# A nanobody against a bacterial DUF7768 domain-containing protein

The surface this nanobody covers on its target, a bacterial DUF7768 domain-containing protein, takes in one face of a helix, the loop that follows it, the N-terminus and the C-terminal strand. Hydrophobic side chains lie among polar and charged ones, and the strand is rich in glutamate. Every structure and outcome here comes from computational prediction, and none is measured.

The target sequence: MKRVFICSPFAGDIERNVEVAKKLCRMAMDQGYAPFAPHLLYPRFVDDHDPQQRSAGISCGLAYMETCSEVWAFTGNGISKGMQQELSHAREIGQTIVEIHEVE

The starting nanobody: QWQLVESGGGLVQAGGSLRLSCTASGFAVSDVISAWYRQTAGNEREWVAFILTGGSTAYAKSVKGRFTISRDNAKNTVYLQMNSLKPEDTAVYYCATKSPNTGTADYDHWGQGTPVTVSS

The predicted pose of the binder on its target:
């Protein structure tokens, strides 16, 4: 089963951003992928107010990205700083990036 | 025997509109995930849009706000409404389907393609 990394916003309107991330994960599952959304996992046990813990969480997510077949980037609500880091890493390692602007 | 047949392609001026149709036989479009892809010479197929069995849709950044995918179950047809067309939209357009929740990302049915040319 192919894995896909879900790259979408978290900070800001967290409730809305979590709903979008969950929808992207569901769509990926329906498409036959195993989705991974680090921003649905790491905030549950990483203290975002501690810069070292936030950086560690990002590094952990990037490690899993390296095992994924492609990256789905939701750009419809803008590109956050965290997303910029994830997309830069995806390009560096030669990952295929699928840009999704709208989901309904 | 299943089949997908695209139609509606052609020559259109920039700013114009086209509606592509993809008619299925041998299976119901309501039971499958349907997508549109497009391909320019010398390049890989580019995903454009998909529609899930439940009707949820997603679109590529390149077609932002200009294209709409839809499904008519009674006619067993999937559509791509293309508005505000640009020369960059020139491609052969393919429809594709796959069964949901199969554990594979690959589309298993493809149409023959319908060419679209957008002149400036």
């Amino acid at each position: 089963m192919k894995r896909v990394f879900i790259c979408s916003p978290f900070a800001g309107d967290i409730e809305r951003n979590v709903e979008v991330a969950k929808k992207l994960c569901r769509m990926a599952m329906d498409q036959g992928y195993a989705p991974f959304a680090p921003h649905l996992l790491y905030p549950r046990f990483v203290d975002d107010h501690d810069p070292q813990q936030r950086s560690a969480g990002i590094s952990c997510g990037l490690a899993y990205m390296e095992t994924c077949s492609e990256v789905w980037a939701f750009t419809g609500n803008g590109i956050s700083k965290g997303m910029q880091q994830e997309l830069s890493h995806a390009r560096e390692i030669g990952q295929t990036i699928v840009e999704i602007h709208e989901v309904e | 025997q299943w089949q997908l047949v695209e139609s509606g392609g052609g020559l259109v001026q920039a700013g114009g509109s086209l509606r592509l149709s993809c008619t299925a036989s041998g299976f119901a479009v309501s039971d499958v995930i349907s997508a549109w892809y497009r391909q320019t010479a010398g390049n890989e197929r580019e995903w454009v849009a998909f529609i899930l069995t439940g009707g949820s849709t997603a679109y590529a950044k390149s077609v932002k706000g200009r294209f709409t995918i839809s499904r008519d179950n009674a006619k067993n047809t999937v559509y791509l409404q293309m508005n505000s067309l640009k020369p960059e939209d020139t491609a052969v357009y393919y429809c594709a389907t796959k069964s949901p929740n199969t554990g594979t990302a690959d589309y298993d049915h493809w149409g023959q393609g319908t060419p679209v040319t957008v002149s400036s």

Numbering is sequential along each chain and follows no antibody scheme. Each step makes one change to the parent sequence, meaning the best design up to that point. The starting nanobody cannot be placed on the target with confidence, so its contacts are unknown.

## The CDR2 and CDR3 loops

The first step changes the binder's Lys98 to Leu, near the base of CDR3, and is predicted to be harmful. A flexible, positively charged side chain gives way to a branched hydrocarbon. Neither version docks reliably, so no contact explains the result, and Lys98 stays.

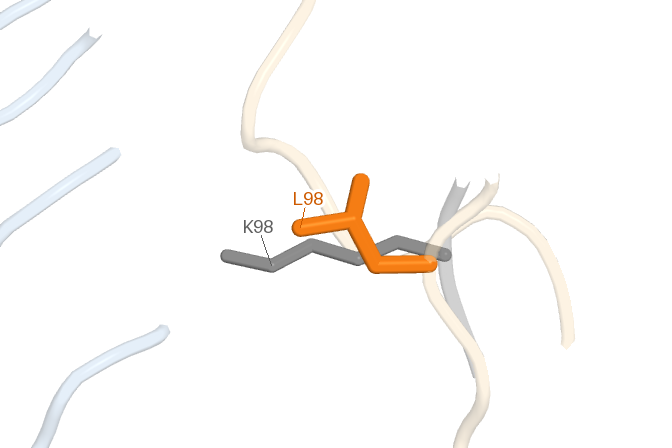
Lys98 to Leu, with the old binder laid onto the new pose, the old side chain gray and the new one orange; target residues, blue in close-ups, are too distant to appear here. Each close-up shows one of several predicted models, with close polar atoms joined by dashes; a bond that most other predictions lack is treated as absent in the text.

In CDR2, changing Ala58 to Ser is expected to hurt. The added hydroxyl makes a small side chain more polar, but the nanobody's placement remains uncertain and I cannot say what that hydroxyl meets. The parent sequence keeps alanine.

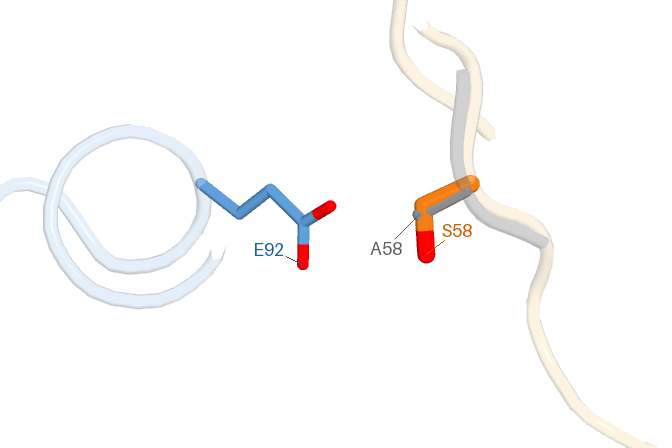
Ala58 to Ser, with the old binder laid onto the new pose and target Glu92 drawn.

Taking Thr104 to Tyr, in the middle of CDR3, is predicted to be harmful. A large aromatic ring may be more than this part of the loop accommodates, though that is only a guess without a dependable pose. Tyrosine is dropped.

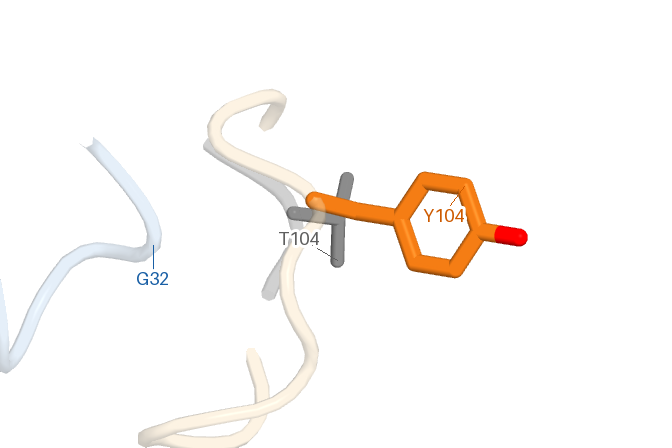
Thr104 to Tyr, shown with target Gly32.

The next step, Leu52 to Tyr in CDR2, is expected to hurt. It trades an aliphatic side chain for a longer, flatter one with a polar tip. The complex is poorly defined with either, leaving the cause open, and leucine is retained.

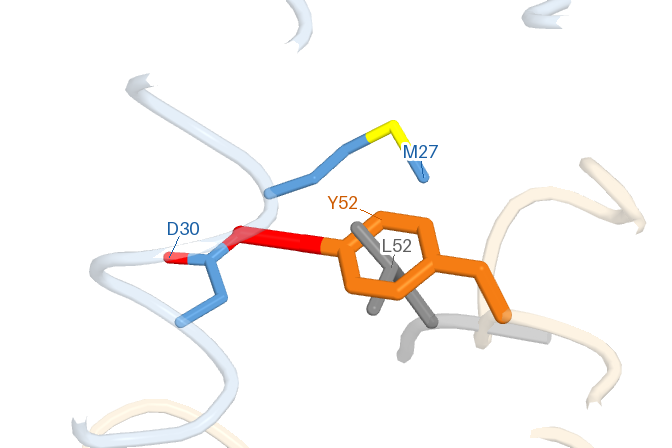
Leu52 to Tyr, shown with target Met27 and Asp30.

Toward the end of CDR3, Tyr107 to Asn is predicted to be harmful. Asparagine can still form hydrogen bonds, but it lacks the ring's reach and packing surface. Either loss could matter, although no reliable structure shows which, and Tyr107 remains.

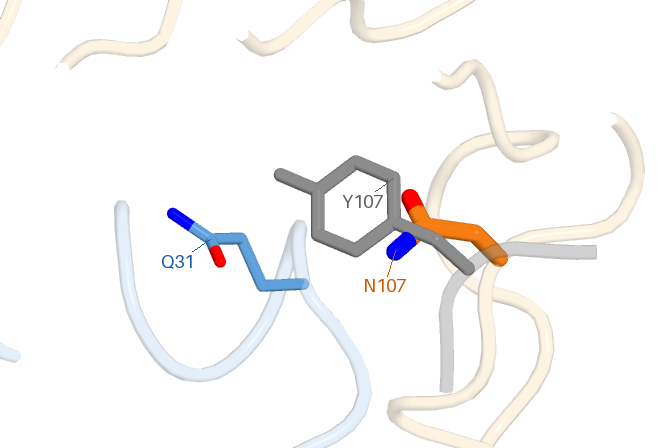
Tyr107 to Asn, shown with target Gln31.

Next door, Asp106 to Pro is expected to hurt. Proline removes both a negative charge and a backbone NH, and it restricts how CDR3 can bend. These effects cannot be separated while the pose is unsettled, and the change is discarded.

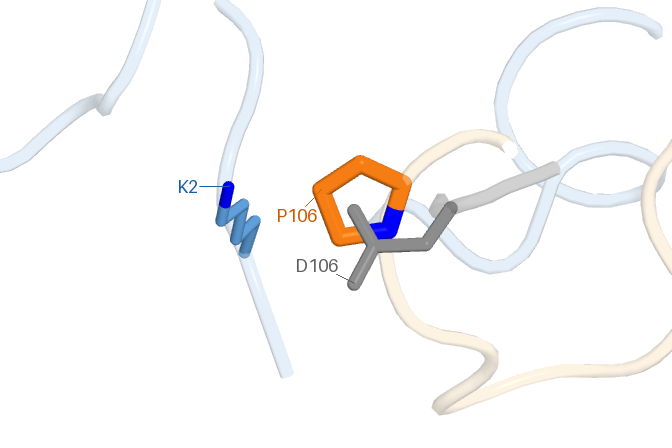
Asp106 to Pro, shown with target Lys2.

Back in CDR2, Ala58 to Tyr is predicted to be harmful, and it yields no trustworthy placement. Both a small hydroxyl and a large ring now rank below the plain methyl group, which suggests that the position favors something small and nonpolar.

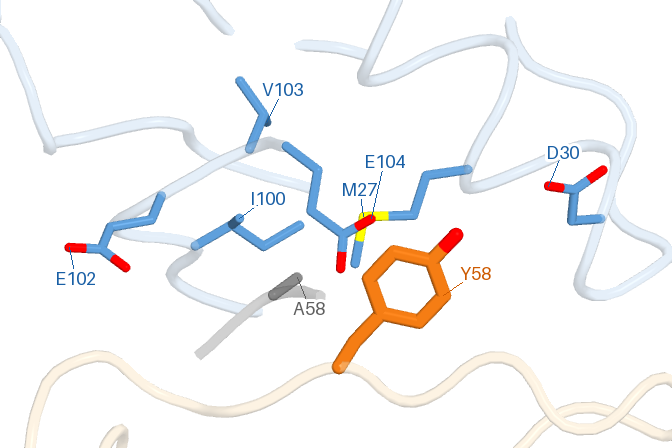
Ala58 to Tyr, shown with target Met27, Asp30, Ile100, Glu102, Val103 and Glu104.

Changing Ser56 to His, also in CDR2, is expected to hurt. Serine follows a pair of glycines here, and an imidazole may be too bulky for what is probably a tight turn. There are no dependable contacts to check this against, and serine stays.

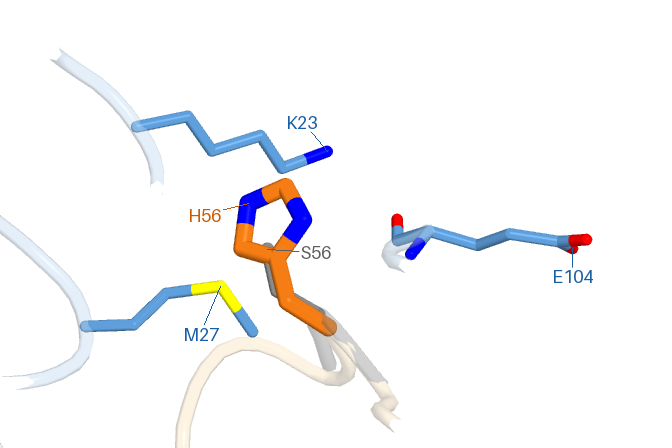
Ser56 to His, shown with target Lys23, Met27 and Glu104.

The CDR3 change Asp106 to Thr is predicted to be harmful, with the docking still unresolved. Threonine keeps the backbone NH that proline removes, so what the two variants share is the loss of aspartate's short, charged side chain. The starting design is still the parent sequence.

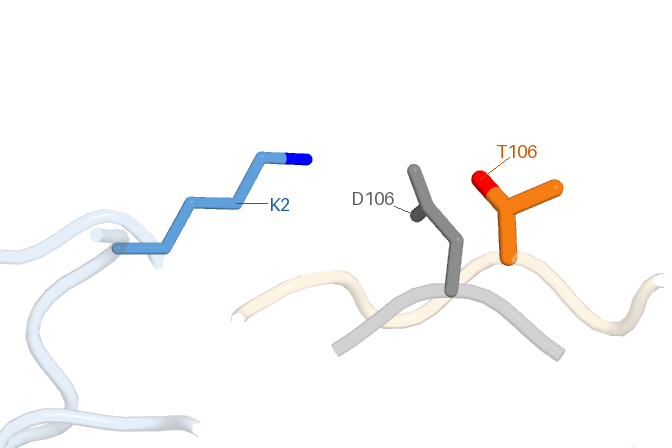
Asp106 to Thr, shown with target Lys2.

## CDR2 and the target's C-terminal strand

Changing Thr57 to Ile in CDR2 is predicted to be helpful. The nanobody now takes a well-defined position, with the backbone of Ile57 hydrogen-bonded to the backbone of target Glu104. Since this is a main-chain contact, the side chain probably acts indirectly. Isoleucine keeps threonine's beta branch while adding hydrophobic surface, which may steady an extended segment for pairing with the target strand. Ile57 enters the parent sequence.

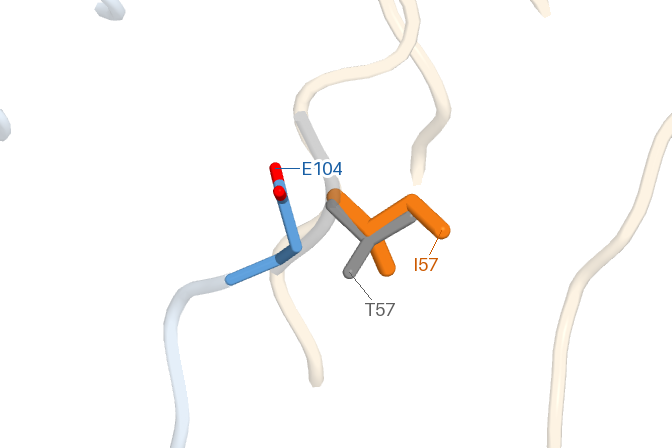
Thr57 to Ile, shown with target Glu104.

## CDR3 at the target's helix end and N-terminus

On this background, Lys98 to Glu is expected to hurt badly. In the parent sequence, the lysine lies against target Gln31 and hydrogen-bonds to both its side chain and its backbone. With glutamate, the defined pose disappears. Neither glutamate nor the earlier leucine has a side chain that can donate a hydrogen bond to a backbone carbonyl, a plausible reason for lysine to outrank both. Lys98 is kept.

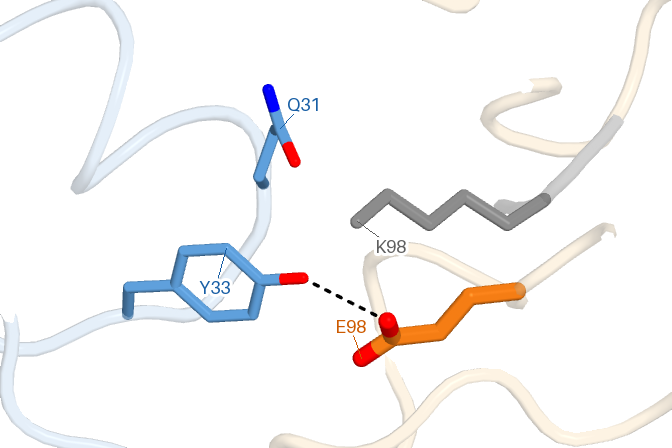
Lys98 to Glu, shown with target Gln31 and Tyr33.

Trimming Thr104 to Ser is expected to help. Both residues only graze target Gln31 and Gly32, so the contacts do not account for the gain. Losing the methyl branch may let CDR3 settle more easily beside the target loop, in keeping with the poorer showing of tyrosine. Ser104 is carried forward alongside Ile57.

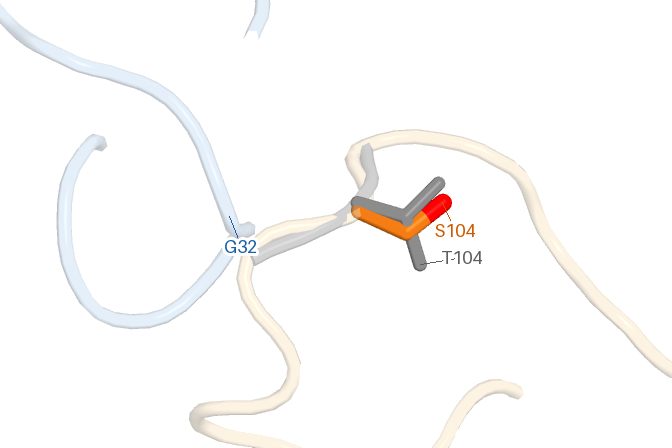
Thr104 to Ser, shown with target Gly32.

At the same position, Ser104 to His is predicted to be harmful. For all its extra size, histidine still just brushes target Gln31 and Gly32. A backbone hydrogen bond appears between binder Asn101 and target Asp30, but the design ranks lower regardless. Serine, the smallest residue tried here, stays.

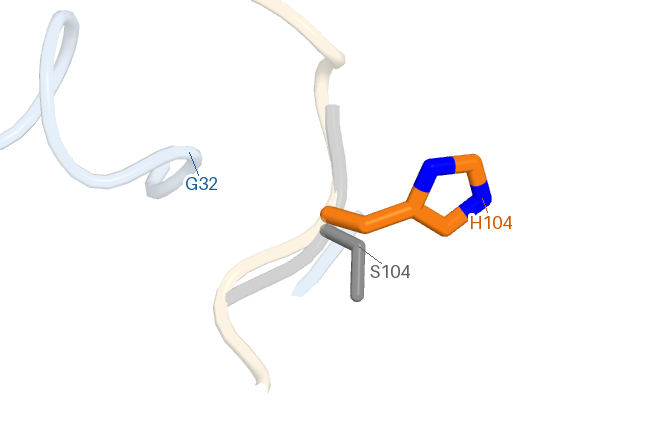
Ser104 to His, shown with target Gly32.

Changing Asp106 to Trp is predicted to be very harmful. The aspartate forms a salt bridge with target Lys2, whereas with a bulky, neutral indole the nanobody has no reliable placement. All three replacements at this position remove the carboxylate and rank lower, so I infer that it matters, whether by complementing the lysine or by shaping CDR3. Asp106 remains.

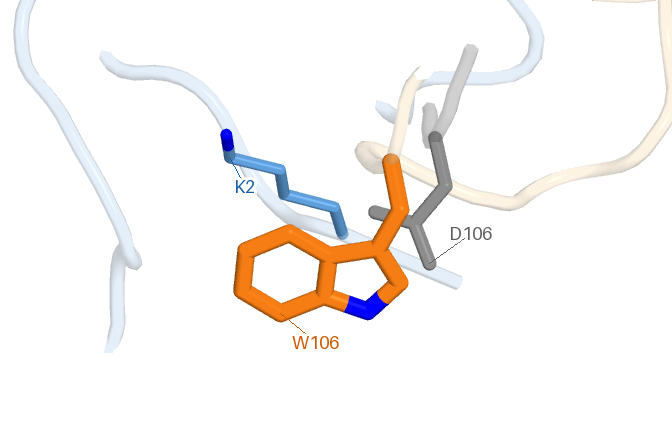
Asp106 to Trp, shown with target Lys2.

One residue earlier, Ala105 to Pro is expected to help. Alanine rests against target Tyr33, and proline keeps that contact while also reaching target Lys2. Its ring suits an aromatic neighbor and may stiffen the loop in a useful shape.

The gain comes despite losses nearby. Binder Asp106 gives up its salt bridge with Lys2, and binder Lys98 loses its packing and side-chain hydrogen bond with target Gln31, keeping the bond to the backbone. Those lost interactions appear dispensable in this setting, and Pro105 joins the parent sequence.

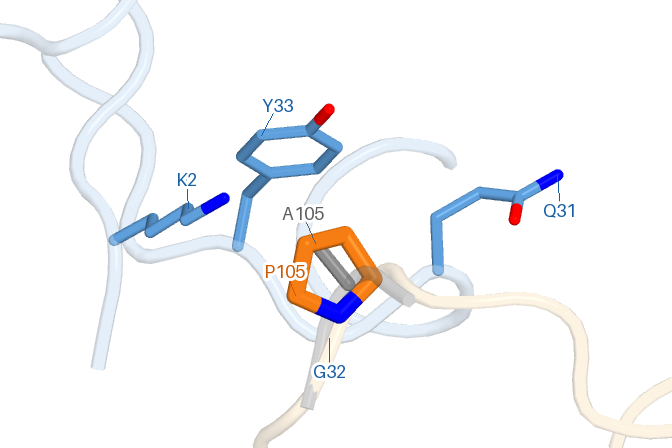
Ala105 to Pro, shown with target Lys2, Gln31, Gly32 and Tyr33.

## CDR2 between helix and strand

The change Ser56 to Ile is expected to hurt considerably. Serine makes only glancing contact with target Lys23, Met27 and Glu104, while isoleucine packs against Met27. Elsewhere, binder Ile33 gains packing with target Asp30, and binder Asn101 gains a backbone hydrogen bond to the same residue. However, Lys98 loses its bond to the backbone of target Gln31, and Pro105 comes away from target Lys2.

My reading is that bulk here shifts the nanobody at the expense of its CDR3 contacts, which would also fit the histidine result. The parent sequence keeps Ser56.

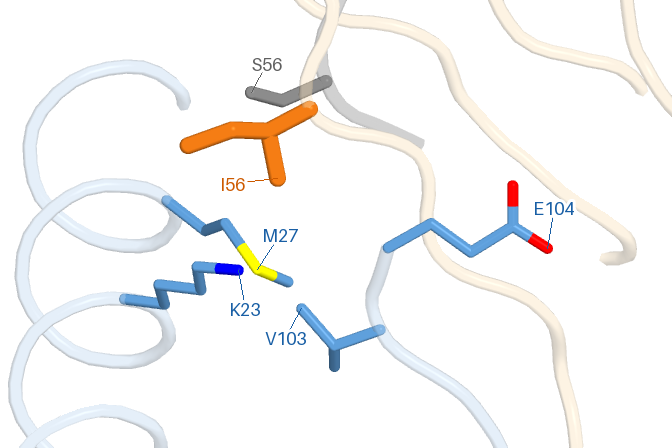
Ser56 to Ile, shown with target Lys23, Met27, Val103 and Glu104.

Taking Ala58 to Lys is predicted to be strongly harmful. Alanine sits in light contact with target Met27, Ile100, Glu102 and Val103, and the lysine variant no longer docks convincingly. Despite the nearby glutamates, the side chain probably faces a confined, largely hydrophobic space between helix and strand. That would disfavor serine's hydroxyl and tyrosine's bulk as well as lysine's charge, and alanine stays.

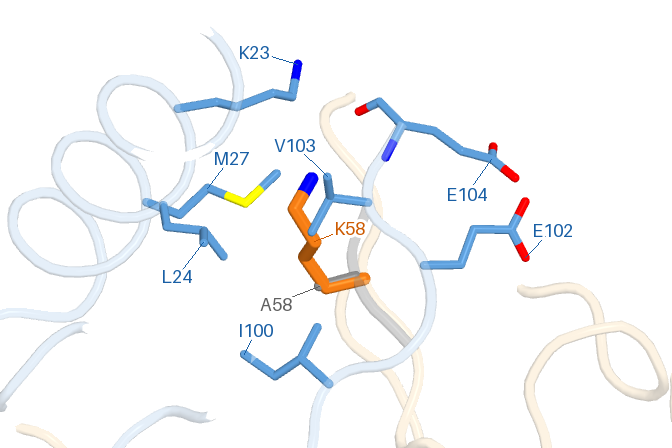
Ala58 to Lys, with the variant laid onto the earlier design's pose among target Lys23, Leu24, Met27, Ile100, Glu102, Val103 and Glu104.

## CDR3 beside target Lys2 and Tyr33

Changing Pro105 to Asn is expected to hurt a great deal. Asparagine still lies against target Lys2 and Tyr33, and binder Lys98 even recovers its packing and side-chain hydrogen bond with target Gln31. The contacts therefore do not explain the drop. Proline's constrained backbone and nonpolar ring may be what is missed, which fits its advantage over alanine too. Pro105 is retained.

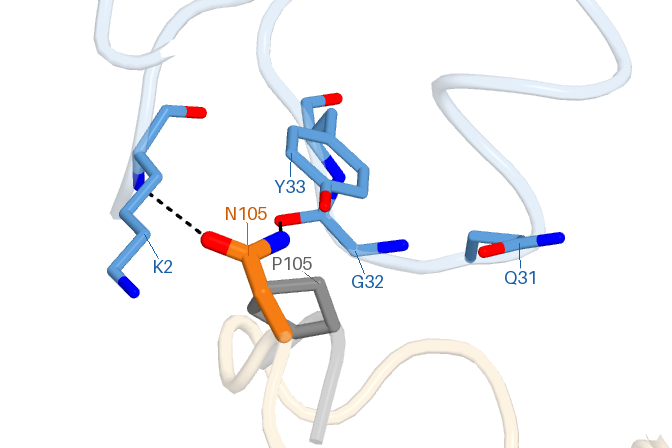
Pro105 to Asn, shown with target Lys2, Gln31, Gly32 and Tyr33.

## The interface as a whole

The best design in the series carries Thr57 to Ile, Thr104 to Ser and Ala105 to Pro. It ranks far above the start, and its interface is predicted with confidence.

Its sequence: QWQLVESGGGLVQAGGSLRLSCTASGFAVSDVISAWYRQTAGNEREWVAFILTGGSIAYAKSVKGRFTISRDNAKNTVYLQMNSLKPEDTAVYYCATKSPNTGSPDYDHWGQGTPVTVSS

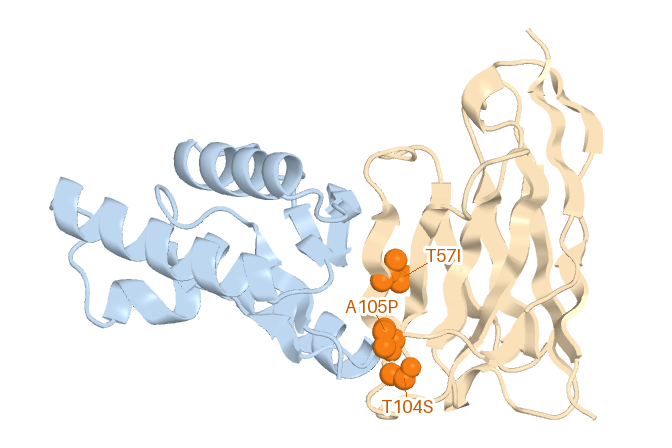
The whole final complex, with the target pale blue, the binder pale orange and the side chains that differ from the start as orange spheres.

The predictions favor a binder that pairs its backbone with the target's C-terminal strand. Binder Ile57 bonds to target Glu104, Tyr59 to target His101 and Glu102, and framework Lys61 to target Glu99. Side chains reinforce this pairing: Tyr59 lies against Glu102, and Lys61 adds packing and a salt bridge with Glu99. Also from the framework, Lys64 rests on target His101, and Trp47 covers target Val98 and Ile100.

On the helix, the modelled binder uses hydrophobic side chains, with Phe50 against target Met27 and Gln31, Leu52 against Met27 and Asp30, and Ile33 against Gln31. CDR3 supplies hydrogen bonds to that same glutamine, through Tyr107 and, to its backbone, through Lys98. Positions 33, 47, 50, 59, 61 and 64 of the binder are never varied, so their importance is inferred from contacts alone.

Among the residues compared, the predictions favor isoleucine at binder position 57, leucine at 52, lysine at 98, tyrosine at 107 and a rigid proline at 105 against target Lys2 and Tyr33. Aspartate is preferred at 106, although all its alternatives precede Pro105 and the final model lacks its salt bridge. Where the binder only skims the target, the predictions favor small residues, with serine at 56 and 104 and alanine at 58. They argue against enlarging those three, replacing Lys98 or giving up the proline, even when a change adds contacts.